Designing a nanobody against an actinomycete cupin domain protein

The site on this cupin domain protein poses a mixed chemical problem. Charged side chains, aromatic rings and loop backbone lie close together, so a binder must cover nonpolar surface while finding partners for the polar groups it buries. None of these binders was made or assayed; all structures and outcomes are computed.

Target: MTTWVLSGDDGRNGLTVARIRVVRPASRRPEDQRVHPGRDWFTVLSGTIELLLGEREVLVHEGEAASFSTMTPHAFGARGGPAEVIAVFDPDGERNHVDA

Starting nanobody: QVQLQESGGGLVQAGGSLRLSCAASGSTTRILDNGWYRQAPGKQRELVAVIFFGRKANADSVKGRFTISRDNAKNTVYLQMDSLRPEDTAVYYCNADLGFHWGDNYWGQGTQVTVSS

In silico complex, binder last:
């Protein structure tokens, strides 16, 4: 996996934007799923992303996008070869749902 | 590349306190977030607490009793554990994420916490 951060990375003062190249399938071990504050949004530039949300699997194909709360246990991987995404992470995305 | 070392576990009576530490070494300049997880025998590893860009969240089972914190200058994350209960008995694991939460993360070896009645 290779990550290119395209923006500032303060978390408290703005969004983090990254281009990410994913080459491995998602880990199927539940202990590899992570939880942290915020909301992630991504769009698939090429390939297919498998997004694991607990026991759910969501396939996100080229040209599609997804958004999810990072407080849900999650993992990512490429399905059927390398994938590339633009990801936007908002560390405050769950704090002020009504006020955002 | 990154090594995580937990410490501060041990045996404590119910109602007591422990402070766990997780010191990071190696190529630590890319650590983006940290977490504490725990695993009791025969159970799945579960989230305890996370810190991510200064934001904190706890599992419901430990809310109000455990506090995660991070000292960026020392590359060390802490878990302050108060009002401990026998059901908190588990191996506690530290996690560090270097890959902008997209799969590049590291785990410590774990530290045993045992809470006696």
């Amino acid at each position: 996996m290779t990550t290119w951060v395209l923006s500032g990375d303060d978390g408290r003062n703005g969004l983090t934007v990254a281009r990410i190249r994913v080459v491995r399938p998602a880990s199927r071990r539940p202990e590899d799923q992570r939880v942290h504050p915020g909301r992630d949004w991504f769009t698939v530039l090429s390939g297919t992303i498998e997004l694991l949300l607990g026991e759910r699997e969501v396939l996100v194909h080229e040209g599609e996008a997804a958004s999810f709360s990072t407080m849900t246990p999650h993992a990512f991987g490429a399905r059927g070869g390398p994938a590339e995404v633009i990801a936007v992470f908002d560390p405050d995305g769950e704090r002020n749902h009504v006020d955002a | 590349q990154v090594q995580l070392q937990e410490s501060g576990g041990g045996l404590v009576q119910a109602g007591g306190s422990l402070r766990l530490s997780c010191a990071a070494s190696g190529s630590t300049t890319r650590i983006l977030d940290n977490g504490w997880y725990r695993q009791a025998p025969g159970k799945q590893r579960e989230l305890v607490a996370v810190i991510f860009f200064g934001r904190k969240a706890n599992a419901d089972s430990v809310k109000g009793r455990f506090t995660i914190s991070r000292d960026n200058a020392k590359n060390t994350v802490y878990l302050q554990m108060d009002s401990l209960r026998p059901e908190d008995t588990a191996v506690y694991y530290c996690n560090a994420d270097l890959g902008f939460h997209w799969g590049d993360n590291y785990w410590g070896q774990g530290t045993q916490v045992t809470v006696s009645s």

Numbering is sequential along each chain, without an antibody numbering scheme. Each variant is built on and compared with the current lead, initially the starting nanobody.

1. The change p.Trp102Tyr replaces a CDR3 residue that lies against target Met1, Ile20, Phe42, Ile49, Phe76, Val85 and Ala87 and hydrogen-bonds to target Asp40. Would one anticipate weaker binding? Prediction: Yes, weaker binding is anticipated, and the lead stands. The variant has no reliable pose. The smaller ring may fill this hydrophobic pocket less well.

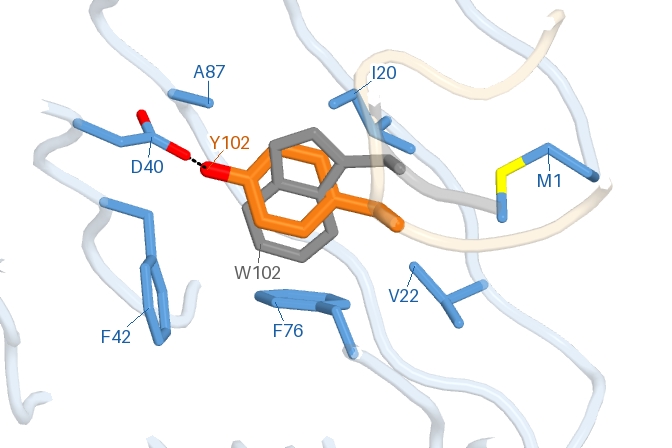
The p.Trp102Tyr change near target Ile20, Asp40 and Phe76, with the old side chain gray, the new one orange and target residues blue. The close-ups each come from a single predicted structure, whose polar contacts are dashed; the text counts only contacts that most of the models share.

2. In p.Leu32Arg + p.Phe53Met + p.Arg55Glu, CDR1's Leu32 has no stable contact to give up, while in CDR2, Phe53 touches target Phe89 and Arg55 pairs with target Asp92. If the budget covers only predicted improvements, does this variant qualify? Prediction: It does not; computed binding falls. No dependable pose emerges. Glutamate could repel target Asp92, but the three effects cannot be separated.

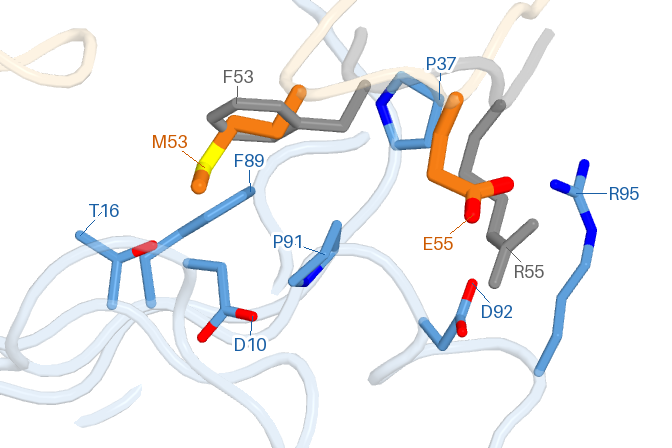
The p.Phe53Met and p.Arg55Glu changes near target Phe89 and Asp92.

3. The variant p.Phe53Arg + p.Asp97Trp + p.Trp102Tyr alters Phe53 beside target Phe89, CDR3's Asp97 in its salt bridge with target Arg34, and Trp102 in its pocket. True or false: this is expected to cost binding. Prediction: False; modelled binding rises, and all three changes enter the lead. The pose shifts. Arg53 hydrogen-bonds to target Gly11's backbone, Trp97 rests on target Asp32 and Arg34, and Tyr102 touches target Met1 and Phe76. Binder Gly99 and Asn105 gain hydrogen bonds, while framework Tyr37 loses one. Since Tyr102 was unfavorable alone, its effect apparently depends on the accompanying changes.

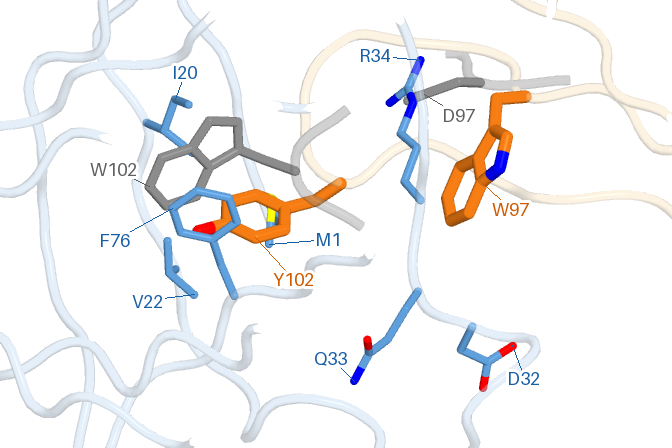
The p.Trp102Tyr and p.Asp97Trp changes near target Met1, Asp32, Arg34 and Phe76.

4. The change p.Trp97Asp restores aspartate where tryptophan covers target Asp32 and Arg34. Is the variant predicted to lose affinity? Prediction: Yes, computed affinity drops sharply, so Trp97 stays. The variant cannot be placed with confidence. This isolates Trp97 as important to the current lead, probably because a broad ring can lie along arginine, whereas aspartate offers little surface and brings negative charge near target Asp32.

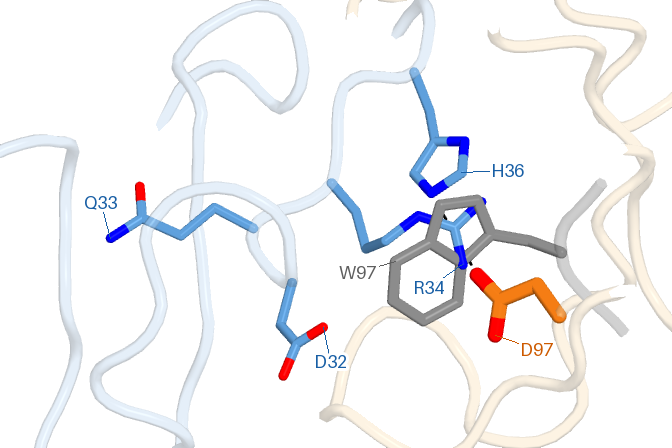
The p.Trp97Asp change near target Asp32 and Arg34.

5. In CDR3, p.His101Asn replaces a histidine that now only grazes target Arg34. What is the expected net effect on binding? Prediction: A net gain in modelled binding, and Asn101 is carried forward. It only brushes target Met1 and Arg34, but hydrogen bonds appear from binder Arg53 to target Gly14's backbone and from binder Tyr102 to target His74. The smaller residue may let other side chains settle.

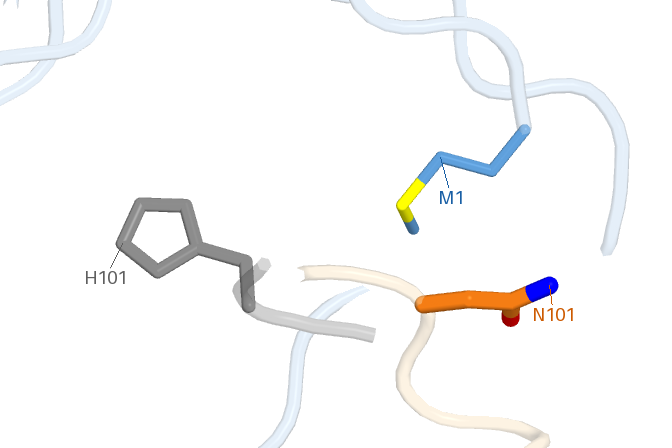
The p.His101Asn change near target Met1, with the old binder laid onto the new pose.

6. Consider p.Phe52Ile + p.Arg53Gln + p.Tyr102Val. CDR2's Phe52 contacts target His36, Pro37 and Pro91; Arg53 bonds with target Asp9, Gly14 and Thr16; Tyr102 meets target Arg34, His74, Ala75 and Phe76. Would one anticipate poorer binding? Prediction: Yes, much poorer binding is anticipated, and the lead is unchanged. No credible pose is found. Removing two rings and a charge plausibly strips away too much, though no single change can be blamed.

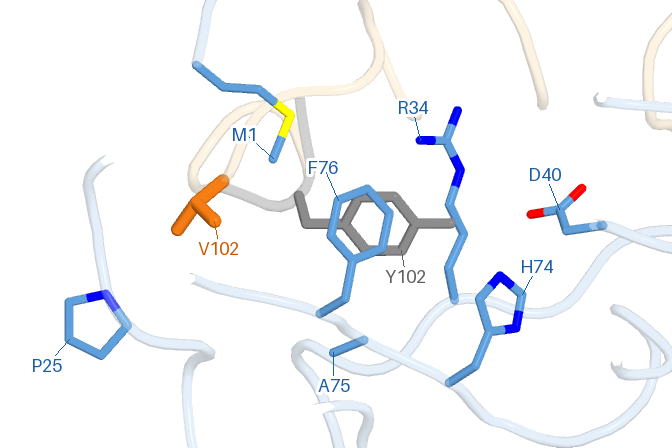
The p.Tyr102Val change near target Arg34, His74 and Phe76, with the variant laid onto the earlier pose.

7. In p.Asp33Tyr + p.Val50Trp + p.Asn105Arg, CDR1's Asp33 starts paired with target Arg34 and touching His36, CDR2's Val50 against target His36, Pro37 and Met71, and CDR3's Asn105 bonded to target Glu31's backbone. Does this earn a place on a budget reserved for predicted gains? Prediction: It does not; computed binding falls steeply. The pose is uncertain. A lost salt bridge or crowding by three larger residues could be responsible.

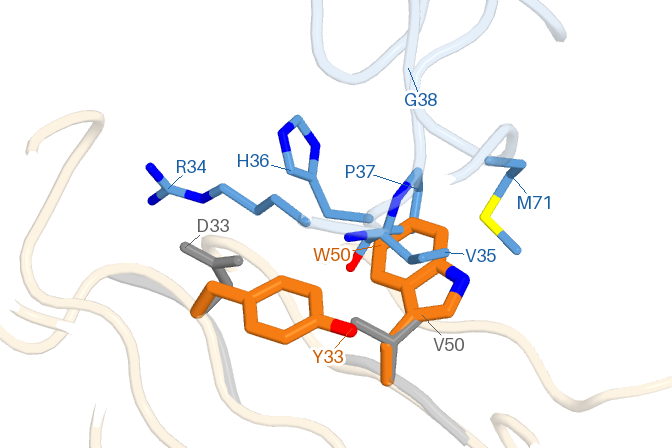
The p.Val50Trp and p.Asp33Tyr changes near target Arg34, His36 and Pro37, with the variant laid onto the earlier pose.

8. The change p.Gly99Val adds a side chain where the CDR3 backbone hydrogen-bonds to target Arg34. True or false: the model loses binding. Prediction: True, much of the predicted binding is lost, so Gly99 stays. Val99 makes no lasting contact, the pose shifts, and binder Tyr102 leaves target His74 and Ala75. The loop probably needs glycine's small size or backbone freedom here.

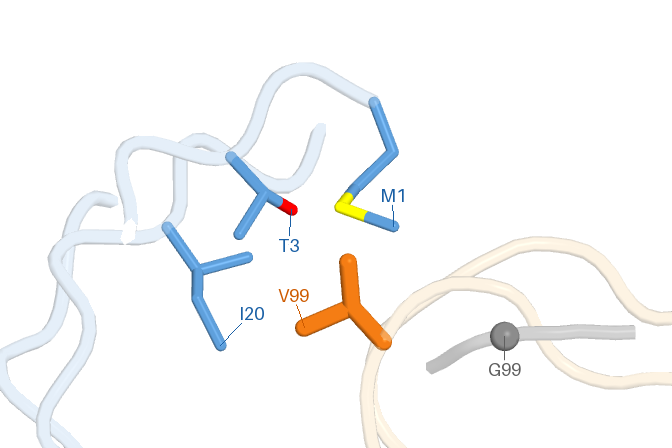
The p.Gly99Val change near target Met1, Thr3 and Ile20.

9. In CDR3, p.Phe100Leu replaces a ring lying on target Thr16 and Phe89. Is affinity expected to fall? Prediction: No, computed affinity is about the same, and the lead keeps Phe100. Leucine retains the contact with target Phe89 but not Thr16, suggesting that a nonpolar side chain suffices without being aromatic.

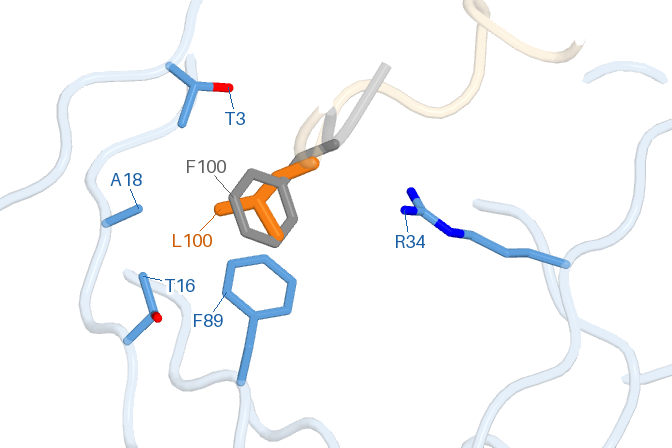
The p.Phe100Leu change near target Thr16 and Phe89.

10. The change p.Tyr102Ser removes a ring that touches target Arg34, His74, Ala75 and Phe76, along with its hydroxyl bonded to His74, and leaves a short alcohol. What is the predicted net effect? Prediction: A large net loss in modelled binding; the variant is dropped. Serine merely skims target Ser27, Asp32 and Phe76, and CDR2's contacts rearrange. A hydroxyl apparently cannot substitute without the ring's reach and surface.

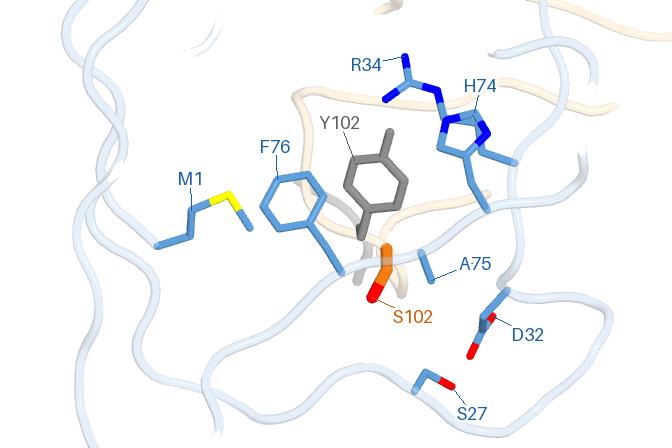
The p.Tyr102Ser change near target Asp32, His74 and Phe76.

11. With p.Tyr102Asp, a carboxylate replaces the same ring beside target Arg34, His74 and Phe76. Would one anticipate weaker binding than the current lead's? Prediction: Yes, far weaker binding is anticipated, and Tyr102 remains. Aspartate forms a salt bridge with target Arg24 and a hydrogen bond to target Met1's backbone, while binder Phe52 loses target Pro37 and Pro91. The new polar bonds seem not to repay the lost packing.

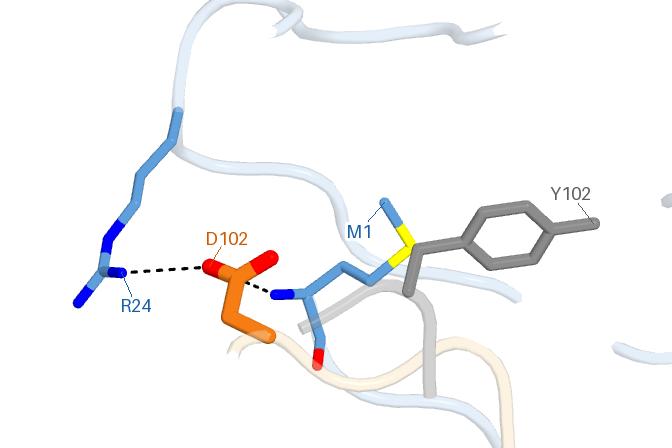
The p.Tyr102Asp change near target Met1 and Arg24, with the old binder laid onto the new pose.

12. The change p.Gly103Asp puts a charge at a CDR3 position with no persistent target contact. If only predicted improvements are funded, does it qualify? Prediction: It qualifies; computed binding rises, and Asp103 joins the lead. It lightly touches target Met1, while binder Val50 loses target Met71. These contacts do not explain the gain.

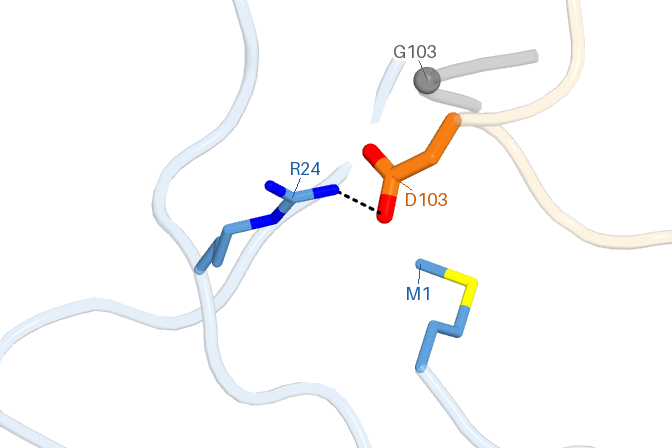
The p.Gly103Asp change near target Met1 and Arg24.

13. In p.Tyr102Lys, a flexible cation replaces the tyrosine, which now touches target Met1 as well as Arg34, His74, Ala75 and Phe76. True or false: this is expected to cost binding. Prediction: True, predicted binding falls heavily, and the lead stands. Of those partners, lysine keeps only target Met1. Length seems no substitute for a flat ring, and target Arg34 may repel the charge.

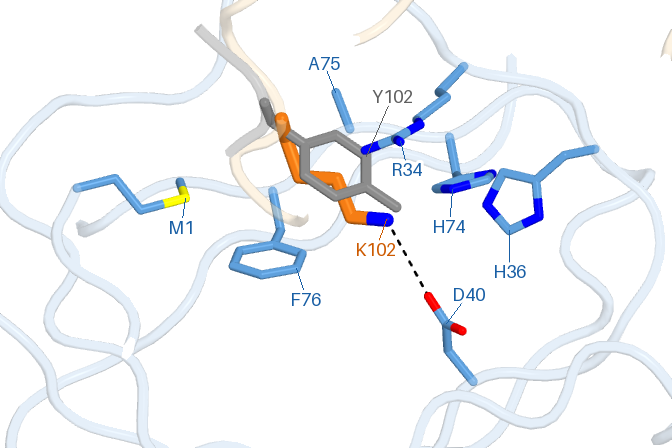
The p.Tyr102Lys change near target Met1, Arg34, His74 and Phe76.

14. The variant p.Val50Tyr + p.Trp97Ala + p.Tyr102Glu alters Val50 on target His36 and Pro37, Trp97 on target Asp32 and Arg34, and Tyr102 by target His74 and Phe76. Does it lose affinity in the model? Prediction: Yes, computed affinity is much lower, and nothing is kept. The pose shifts: Tyr50 hydrogen-bonds to target His36, Ala97 scarcely reaches target Arg34, and Glu102 lies against target Asp32 and Ala75. Losing both CDR3 rings is a likely cause, leaving Tyr50's own effect unknown.

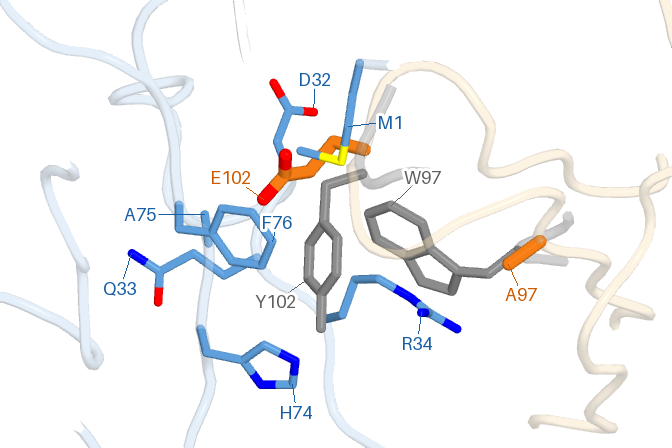
The p.Tyr102Glu and p.Trp97Ala changes near target Asp32, Arg34 and Ala75.

15. Now p.Tyr102Glu alone replaces the ring that contacts target Met1, Arg34, His74, Ala75 and Phe76. What net effect is expected? Prediction: A large net loss in modelled binding, so tyrosine stays. Glutamate holds no steady contact, binder Arg53 loses its bond to target Gly14, and framework Trp107 leaves target Glu31. The ring apparently helps seat the wider interface.

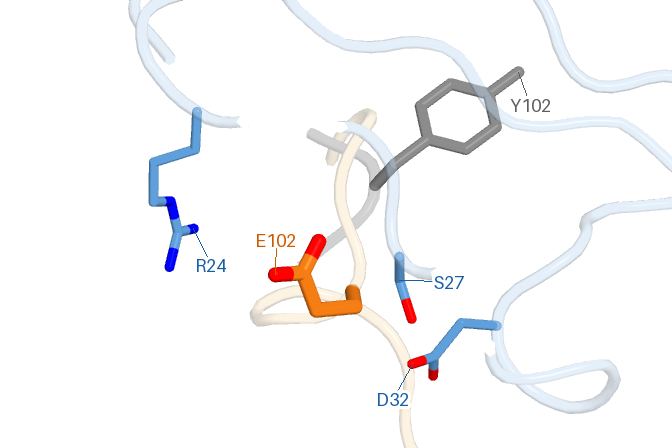
The p.Tyr102Glu change near target Arg24, Ser27 and Asp32, with the old binder laid onto the new pose.

16. The change p.Phe52Tyr adds a hydroxyl to the CDR2 ring resting on target His36, Pro37 and Pro91. Would one anticipate weaker binding? Prediction: No; one would anticipate better binding, and Tyr52 is kept. It touches the same residues, so the contacts leave the gain unexplained.

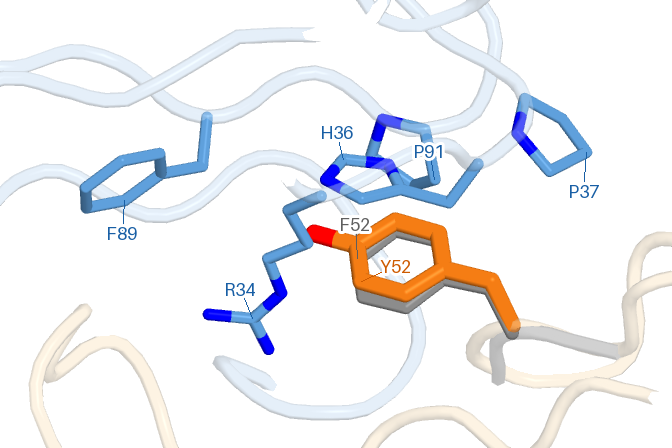
The p.Phe52Tyr change near target His36, Pro37 and Pro91.

The best design overall carries p.Phe52Tyr + p.Phe53Arg + p.Asp97Trp + p.His101Asn + p.Trp102Tyr + p.Gly103Asp. Its interface is modelled with confidence, and it is predicted to bind far better than the starting nanobody.

Final nanobody: QVQLQESGGGLVQAGGSLRLSCAASGSTTRILDNGWYRQAPGKQRELVAVIYRGRKANADSVKGRFTISRDNAKNTVYLQMDSLRPEDTAVYYCNAWLGFNYDDNYWGQGTQVTVSS

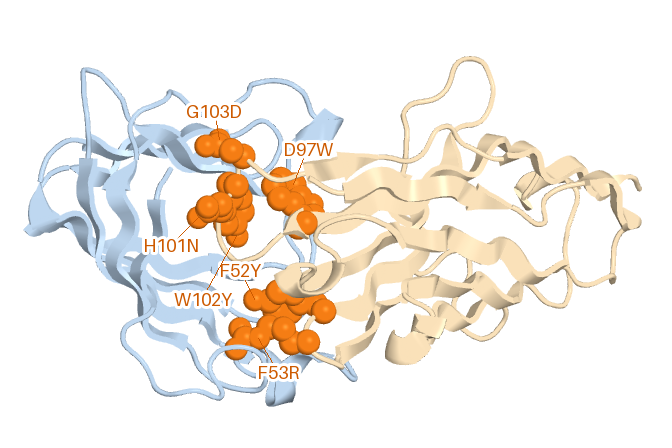
The whole final complex, with the target pale blue, the binder pale orange and side chains that differ from the start as orange spheres.

The predictions favor a binder that surrounds target Arg34, with Trp97's ring against it, Gly99's backbone hydrogen-bonded to it and Asp33 supplying a salt bridge. In this pose they favor tyrosine at binder position 102, which ends up touching target Met1, Arg34 and Phe76 and hydrogen-bonding to target Asp40 and His74. Beside it, polar Asn101 and Asp103 bond to target Met1's backbone, while position 100 accepts phenylalanine or leucine against target Phe89.

In CDR2, the predictions favor Tyr52 over target His36, Pro37 and Pro91. Arg53 bonds to target Gly11, Gly14 and Thr16, and Arg55 pairs with target Asp92, although neither arginine is varied alone. The predictions argue against aspartate at binder position 97 in this pose, a branched side chain at 99, and small or charged residues at 102, even when these offer a new salt bridge.